# An antibody Fv against a fungal glutathione peroxidase

A binder for this site on a fungal glutathione peroxidase faced a problem of mixed chemistry. Proline and tyrosine rings offered nonpolar surface, while nearby lysine, histidine and serine side chains needed either water or polar partners.

Target sequence: MAAKQAAEKLISSHKVAVFSKTYCPYCHKTKSTLQGLNVPNVGILELDTESNGSDIQAYLKDKTGQNSVPNVFINGKHIGGNSDLQDLHSKGELQKLIAA

Starting Fv: VH: QVQLVQSGAEVKKPGSSVKVSCKASGGSISNYPISWVRQAPGQGLEWMGWIIRILRVTNYAQKFQGRVIITADESSNTAYMELNSLKSEDTAVYYCAKGDGPFTFGDDDDLTFALGIWGQGTMVTVSS VL: DIVLTQTPLSLPVSLGDQASISCRSSQSIDDKYDYNEPHWYLQKPGQSPKLLIYKISDRYSGVPDRFSGSGSGTDFTLKISRVEAEDLGVYFCSQTDSDFVTTFGAGTKLELK

Here is the predicted structure of the unmutated complex.
Amino acid sequence: MAAKQAAEKLISSHKVAVFSKTYCPYCHKTKSTLQGLNVPNVGILELDTESNGSDIQAYLKDKTGQNSVPNVFINGKHIGGNSDLQDLHSKGELQKLIAA
Amino acid sequence: QVQLVQSGAEVKKPGSSVKVSCKASGGSISNYPISWVRQAPGQGLEWMGWIIRILRVTNYAQKFQGRVIITADESSNTAYMELNSLKSEDTAVYYCAKGDGPFTFGDDDDLTFALGIWGQGTMVTVSS
Amino acid sequence: DIVLTQTPLSLPVSLGDQASISCRSSQSIDDKYDYNEPHWYLQKPGQSPKLLIYKISDRYSGVPDRFSGSGSGTDFTLKISRVEAEDLGVYFCSQTDSDFVTTFGAGTKLELK
Repeated sequence: MAAKQAAEKLISSHKVAVFSKTYCPYCHKTKSTLQGLNVPNVGILELDTESNGSDIQAYLKDKTGQNSVPNVFINGKHIGGNSDLQDLHSKGELQKLIAA
Repeated sequence: QVQLVQSGAEVKKPGSSVKVSCKASGGSISNYPISWVRQAPGQGLEWMGWIIRILRVTNYAQKFQGRVIITADESSNTAYMELNSLKSEDTAVYYCAKGDGPFTFGDDDDLTFALGIWGQGTMVTVSS
Repeated sequence: DIVLTQTPLSLPVSLGDQASISCRSSQSIDDKYDYNEPHWYLQKPGQSPKLLIYKISDRYSGVPDRFSGSGSGTDFTLKISRVEAEDLGVYFCSQTDSDFVTTFGAGTKLELK
């Protein structure tokens, strides 16, 4: 319950929500891409520093099928990981989602 | 083309620390994972951790968490592994190894942890 | 951590034989959300390990085509079509999981009968 509430709050409260770990290199790629697009409302939760981070990750797996980080949501919708984000970026679609 | 040259063999007493260097030539290691792997006599390979210097991030095997410190110095193109509170079971050859695919901002699939380039190994003997 | 179980631990061969080495992971590997496709290394006596195969089946630079890798899910295989004397040594599989923790199999010693 607390894990679900924490995850859903981040997803609903931000244009882009990123579930991350501080040591994850692909999480750094995702953050760098979003910073380069000047996204105004990015919420980031570092699961490795949260006391209930493993429970949040388990909830996200149940919700999305994705256990890995980064786990990215835009406008409340699951986008996927860094490769999914970069694919959207290369096609110009990420920029459209952010602007909408 | 990158070569990794490690510091020389060391003999240490239990309870002390060792710091092994891994100097790279032929290219910068800053945007690659630099891993440390050890091998006790007659045993297999045991991963200790890695660093990606450009990100200033490290990751350690749980077994070594709290005892190992992995660092890298960009100006000297050198990585270091320090192992503290040495015990006799830490007697091993310690290798540094470079990941074969770099970290790059904006790329989604070129970072790899396959270890293409290995140092020559550093024997660390822990005995009283 | 993902455990990699190699079989056999010792593989006696004659030169010219085909050899096959198994690596089984304790968890299924999902390529889309895991970055941990298995790699294979050869360590000859007195030498550092050398990368042979990465990402299941890709031969590293300079590796002869008699080496091949295959597998999916939990089961991965390294094959040598015709063993040569320079192929003798200990073979290790490895993987790096989605938390970027690397593990190795215990090794398979390829040795003459």

Residues are numbered sequentially along each chain, not by an antibody convention. All structures and outcomes were computed predictions, and none was measured. Each variant was made from the reference, the best design up to that point, and compared with it. The starting Fv was the first reference, and only replacements from superior variants were carried forward.

## Heavy-chain Phe105Ser

Serine replaced heavy-chain Phe105, a CDR-H3 residue that rested against target Ser32. The variant was inferior by the score. The new side chain only grazed target Lys29, and was probably too short to cover the helix as the ring had.

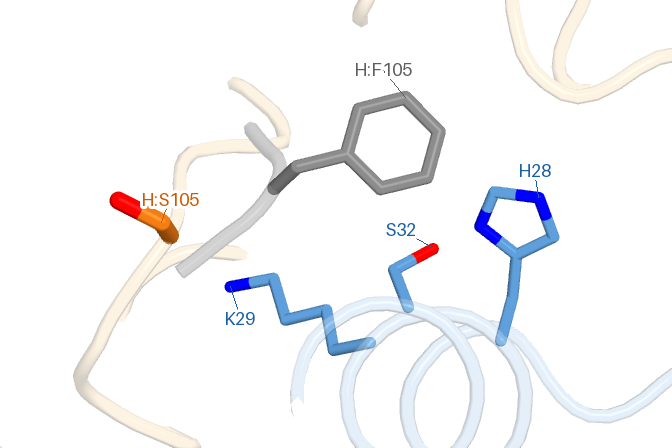
Heavy-chain Phe105Ser, with the old side chain gray, the new one orange, and target His28, Lys29 and Ser32 blue. The close-ups each come from a single predicted structure, whose polar contacts are dashed; the text counts only contacts that most of the models share.

## Heavy-chain Thr104Asn

Heavy-chain Thr104, joined to target Lys29 by a backbone hydrogen bond, became asparagine. By the score, the result was inferior. The bond survived and heavy-chain Asp109 gained a salt bridge to the same lysine, but heavy-chain Phe105 left target Ser32. Threonine's branched side chain may have helped to shape the loop.

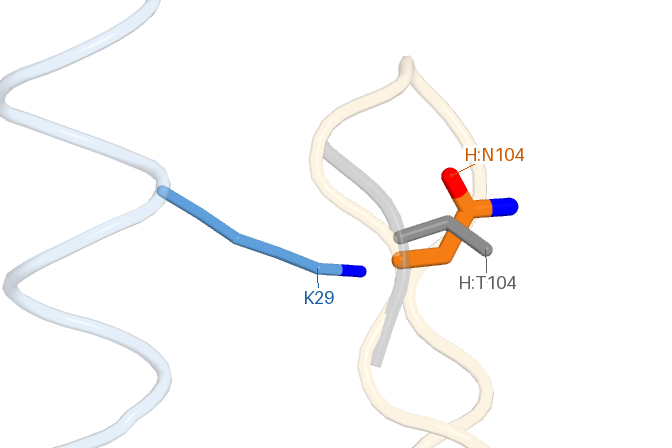
Heavy-chain Thr104Asn beside target Lys29.

## Heavy-chain Phe105Met and light-chain Phe100Leu

Methionine replaced heavy-chain Phe105 at target Ser32, and leucine replaced light-chain Phe100, whose ring reached from CDR-L3 across target Tyr23, Cys24, Pro25 and Tyr26. This pair proved far inferior by the score, and no reliable binding geometry emerged. Aliphatic side chains may have been poor substitutes for flat rings, although the two effects could not be separated.

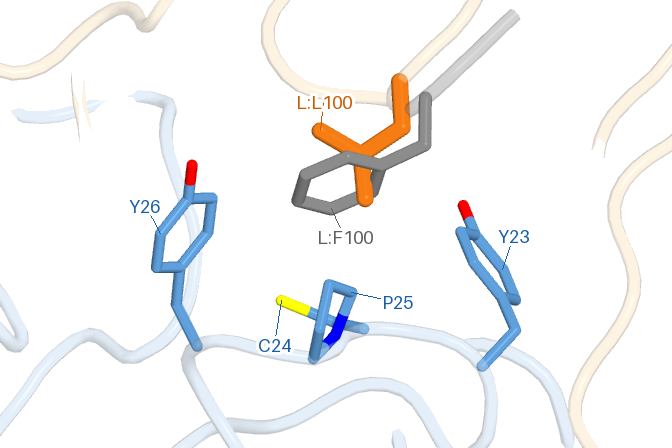
Light-chain Phe100Leu with target Tyr23, Cys24, Pro25 and Tyr26.

## Heavy-chain Thr104Asp

Aspartate took the place of heavy-chain Thr104, the backbone hydrogen-bond partner of target Lys29. The variant was inferior to the reference by the score. Despite its complementary charge, aspartate scarcely reached the lysine, and heavy-chain Leu111 lost its packing against target Pro25. As with asparagine, a change in loop shape was a plausible cause.

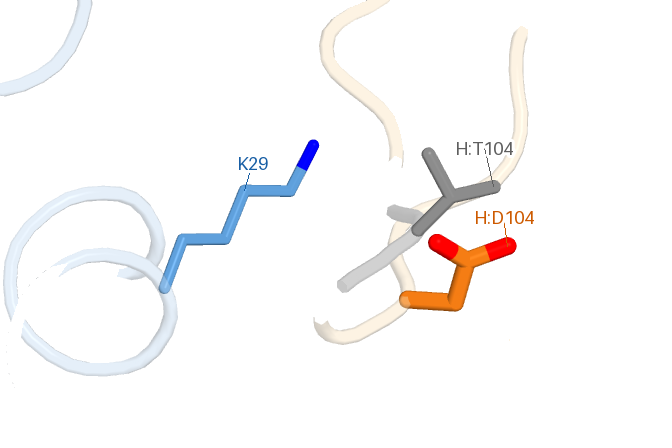
Heavy-chain Thr104Asp beside target Lys29.

## Heavy-chain Leu111Ile

Heavy-chain Leu111 in CDR-H3 lay against target Pro25 and Tyr26, with a backbone hydrogen bond to the latter. Its replacement by isoleucine was inferior by the score. Those contacts persisted, but heavy-chain Thr104 lost its bond to target Lys29, and light-chain Lys32 its salt bridge to target Asp84. Branching nearer the backbone may have shifted the wider fit.

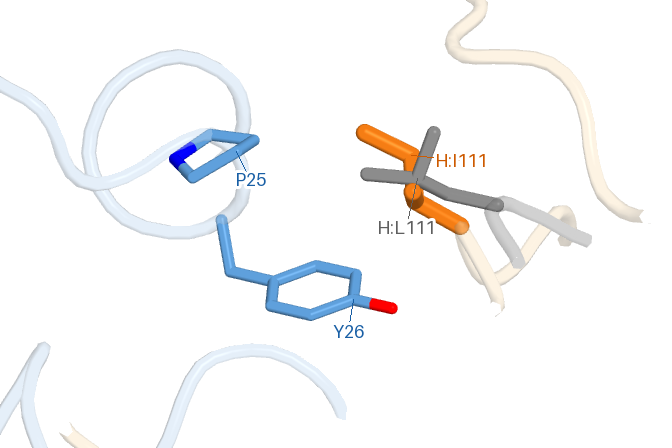
Heavy-chain Leu111Ile with target Pro25 and Tyr26.

## Heavy-chain Gly106Ser and light-chain Tyr35Arg

Serine replaced heavy-chain Gly106, which brushed target Gln86 from CDR-H3, and arginine replaced light-chain Tyr35, which met target Tyr26 from CDR-L1. The score placed the combination as inferior. Serine made a backbone hydrogen bond to target Lys29, while arginine kept the Tyr26 contact and hydrogen-bonded to target Ser83. These added contacts did not explain the decline.

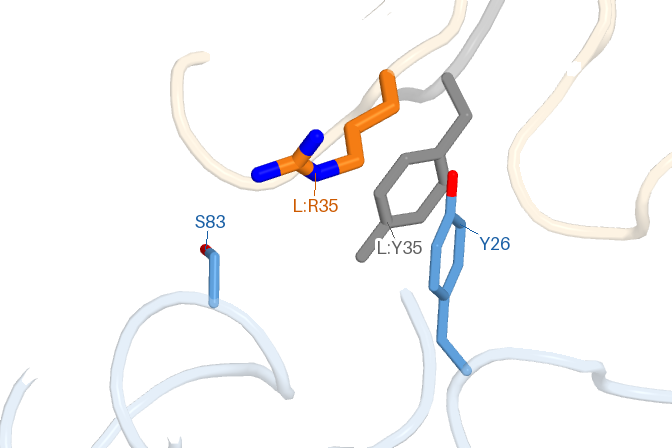
Light-chain Tyr35Arg with target Tyr26 and Ser83.

## Heavy-chain Leu111Met and light-chain Phe100Ser

Heavy-chain Leu111 became methionine and light-chain Phe100 became serine. Both had covered target Pro25 and Tyr26, with the phenylalanine extending to Tyr23 and Cys24. By the score this variant was far inferior, and it could not be placed on the target with confidence. Loss of the light-chain ring was a likely contributor, though it was never tested alone.

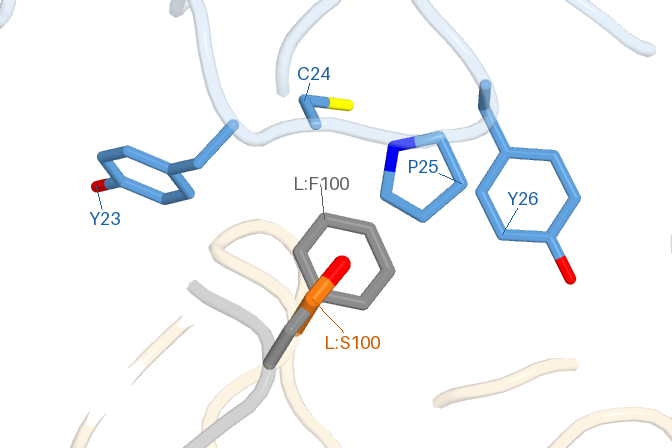
Light-chain Phe100Ser with target Tyr23, Cys24, Pro25 and Tyr26.

## Heavy-chain Phe103Leu and light-chain Lys32Arg

Leucine replaced heavy-chain Phe103, which spanned target Pro25, His28 and Lys29 from CDR-H3. Arginine replaced light-chain Lys32, the CDR-L1 salt-bridge partner of target Asp84. Together they were inferior by the score. Neither new residue held a lasting contact, and heavy-chain Thr104 lost its bond to target Lys29. Conserving hydrophobicity and charge was apparently insufficient once the shapes changed.

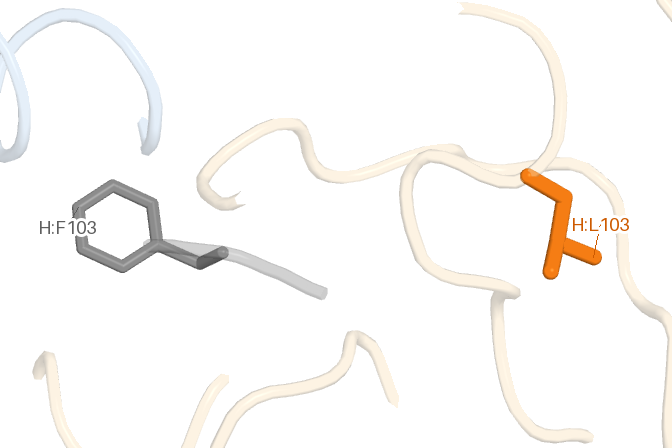
Heavy-chain Phe103Leu, with the old binder superimposed on the new pose.

## Heavy-chain Phe113Ile

Heavy-chain Phe113, in only marginal contact with target Pro25, was changed to isoleucine. The outcome was inferior by the score. Isoleucine grazed target Tyr26, and although contacts formed elsewhere, heavy-chain Leu111 lost its hold on target Pro25 and Tyr26. The ring had probably supported CDR-H3 from within.

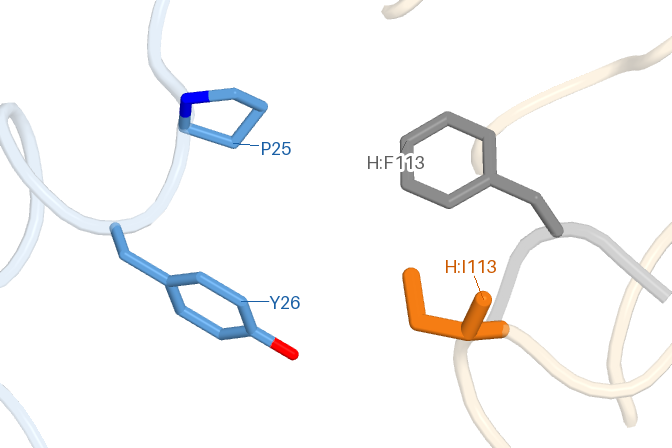
Heavy-chain Phe113Ile with target Pro25 and Tyr26.

## Heavy-chain Thr58Leu and Gly106Leu

Leucines replaced heavy-chain Thr58 in CDR-H2 and Gly106 in CDR-H3, which lightly touched target Tyr23 and Gln86, respectively. The variant came out far inferior by the score. Leu58 found no stable partner, and Leu106 merely skimmed target Lys29. The contacts explained little, though both variants lacking Gly106 declined, perhaps because the loop needed glycine's backbone freedom.

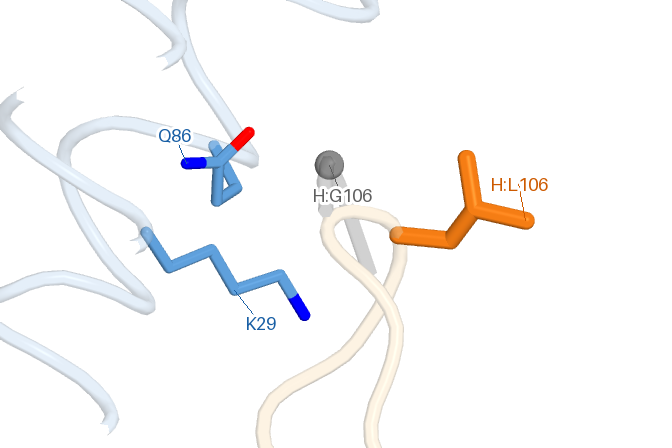
Heavy-chain Gly106Leu with target Lys29 and Gln86.

## Heavy-chain Leu55Lys and Phe105Tyr

Heavy-chain Leu55, which covered target Pro25 and His28 from CDR-H2, became lysine, while heavy-chain Phe105 at target Ser32 became tyrosine. Far inferior by the score, the variant yielded no dependable model of the complex. A charge placed against proline could have been costly to bury, but the added hydroxyl might also have contributed.

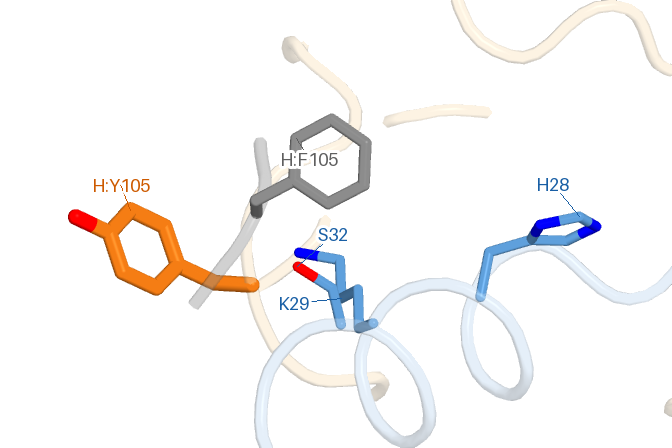
Heavy-chain Phe105Tyr, with the variant superimposed on the earlier design's pose beside target His28, Lys29 and Ser32.

## Heavy-chain Val57Gln

Glutamine replaced heavy-chain Val57, a CDR-H2 residue at the fringe of target Thr22, Tyr23 and His28. This single replacement was far inferior by the score and left the binding geometry uncertain. Valine's slight contacts did not account for so large an effect; the space may have been unsuited to a longer, polar side chain.

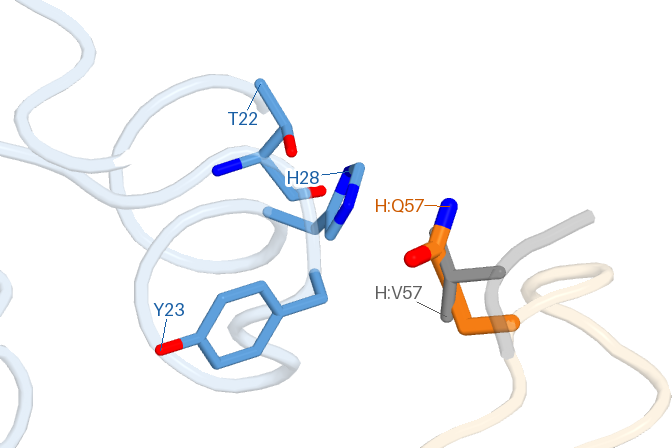
Heavy-chain Val57Gln with target Thr22, Tyr23 and His28.

## Heavy-chain Asp107Pro and Leu111Phe

Proline replaced heavy-chain Asp107, a CDR-H3 residue without a consistent target contact, and phenylalanine replaced heavy-chain Leu111 against target Pro25 and Tyr26. The pair was superior by the score and became the reference. Phe111 covered the same rings without the backbone hydrogen bond, Pro107 stayed unengaged, and light-chain Ser98 met target Ser68. A broader aromatic face, a stiffer loop or both could have produced the gain.

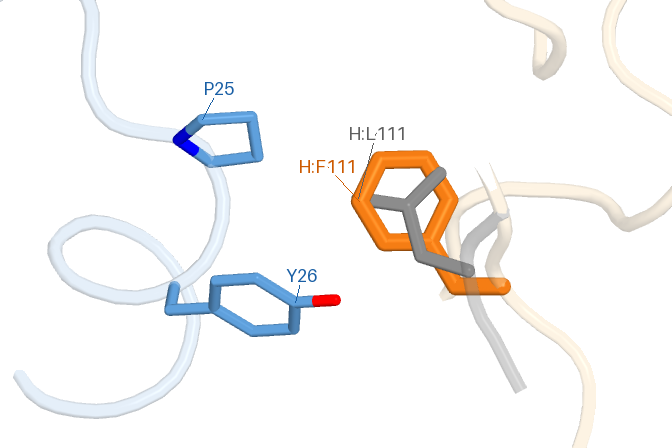
Heavy-chain Leu111Phe with target Pro25 and Tyr26.

## Heavy-chain Ile52Val and light-chain Tyr35Val

In the new reference, valines replaced heavy-chain Ile52, which abutted target Pro25 from CDR-H2, and light-chain Tyr35, which lay against target Tyr26. By the score, the combination was far inferior. Val35 still met the tyrosine, but Val52 no longer held the proline. Either smaller side chain may have left the target's rings less well enclosed.

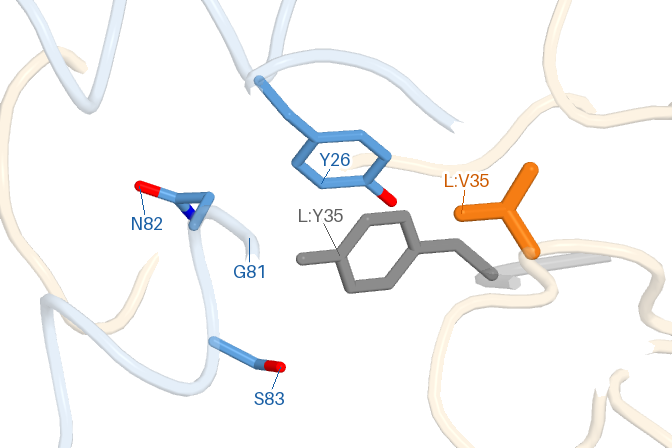
Light-chain Tyr35Val with target Tyr26, Gly81, Asn82 and Ser83.

## Heavy-chain Phe103His

Heavy-chain Phe103, now resting on target Pro25 and Lys29, became histidine. The replacement proved far inferior by the score. Histidine made no persistent contact, and heavy-chain Thr104 and Phe105 lost their interactions with target Lys29 and Ser32, respectively. Leucine had also disengaged here, suggesting that a large nonpolar ring anchored this stretch of CDR-H3.

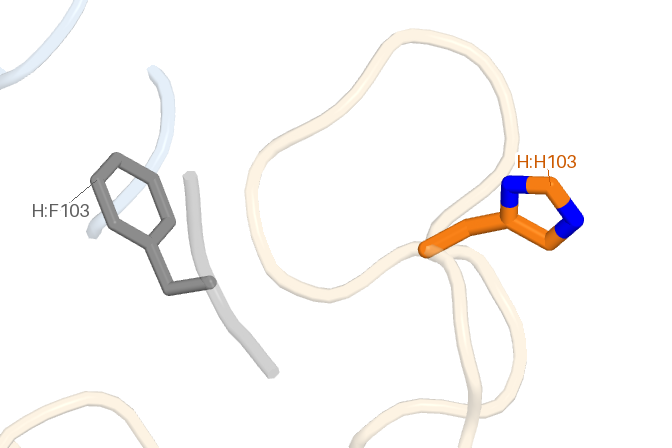
Heavy-chain Phe103His, with the old binder superimposed on the new pose.

## Light-chain Pro38Leu

Leucine replaced light-chain Pro38, a CDR-L1 residue with no sustained target contact. Superior by the score, this variant became the reference. Leucine did not engage the target either, but light-chain Tyr33 gained packing against target His78, while light-chain Lys32 and Ser98 lost their contacts with target Asp84 and Ser68. The benefit was probably indirect, through a rearrangement of CDR-L1.

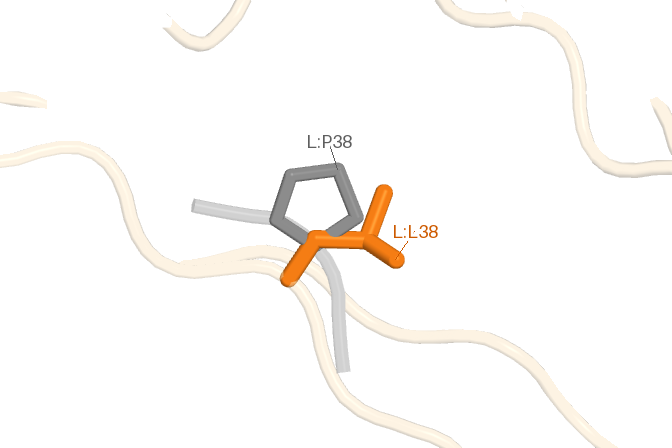
Close-up of light-chain Pro38Leu.

## The design with heavy-chain Asp107Pro and Leu111Phe and light-chain Pro38Leu

The best design carried these three replacements. It was far superior to the starting Fv by the score, and its interface was predicted with confidence.

Final Fv: VH: QVQLVQSGAEVKKPGSSVKVSCKASGGSISNYPISWVRQAPGQGLEWMGWIIRILRVTNYAQKFQGRVIITADESSNTAYMELNSLKSEDTAVYYCAKGDGPFTFGPDDDFTFALGIWGQGTMVTVSS VL: DIVLTQTPLSLPVSLGDQASISCRSSQSIDDKYDYNELHWYLQKPGQSPKLLIYKISDRYSGVPDRFSGSGSGTDFTLKISRVEAEDLGVYFCSQTDSDFVTTFGAGTKLELK

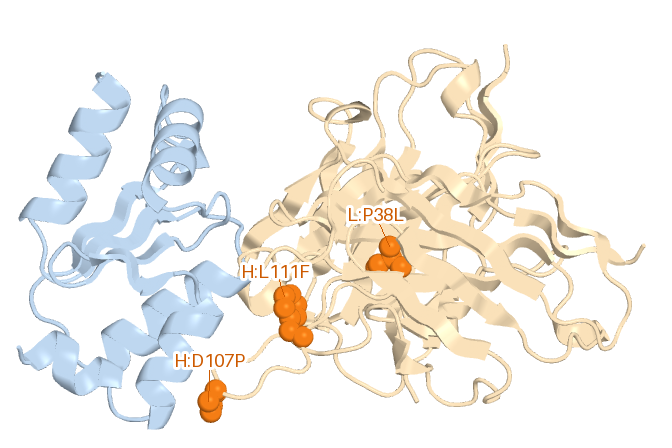
The final complex, with the target pale blue, the binder pale orange and side chains that differ from the start as orange spheres.

## What the target asked of a binder

The predictions favored a largely nonpolar enclosure around target Pro25 and Tyr26. Heavy-chain Trp50, Phe103 and Phe111 and light-chain Tyr35 and Phe100 supplied aromatic surfaces, and heavy-chain Ile52 and Leu55 added aliphatic ones. Single replacements supported phenylalanine at heavy-chain positions 103 and 105, the latter covering target His28 and Ser32, and a compact valine at heavy-chain position 57 beside target Tyr23. Evidence for most other packing residues came from paired replacements or contacts alone.

At the polar rim, the favored design kept backbone hydrogen bonds between heavy-chain Thr104 and target Lys29 and between light-chain Tyr33 and target Ser68, along with a salt bridge from light-chain Asp99 to target Lys21. The predictions also preferred heavy-chain Phe113 and light-chain Leu38, probably as loop supports.

They disfavored variants that shrank the enclosing side chains or made them more polar, or that replaced heavy-chain Thr104 or Gly106. Extra hydrogen bonds and salt bridges were not enough to improve predicted binding, which appeared to depend more on close coverage of the target's rings and on the loop shapes that allowed it.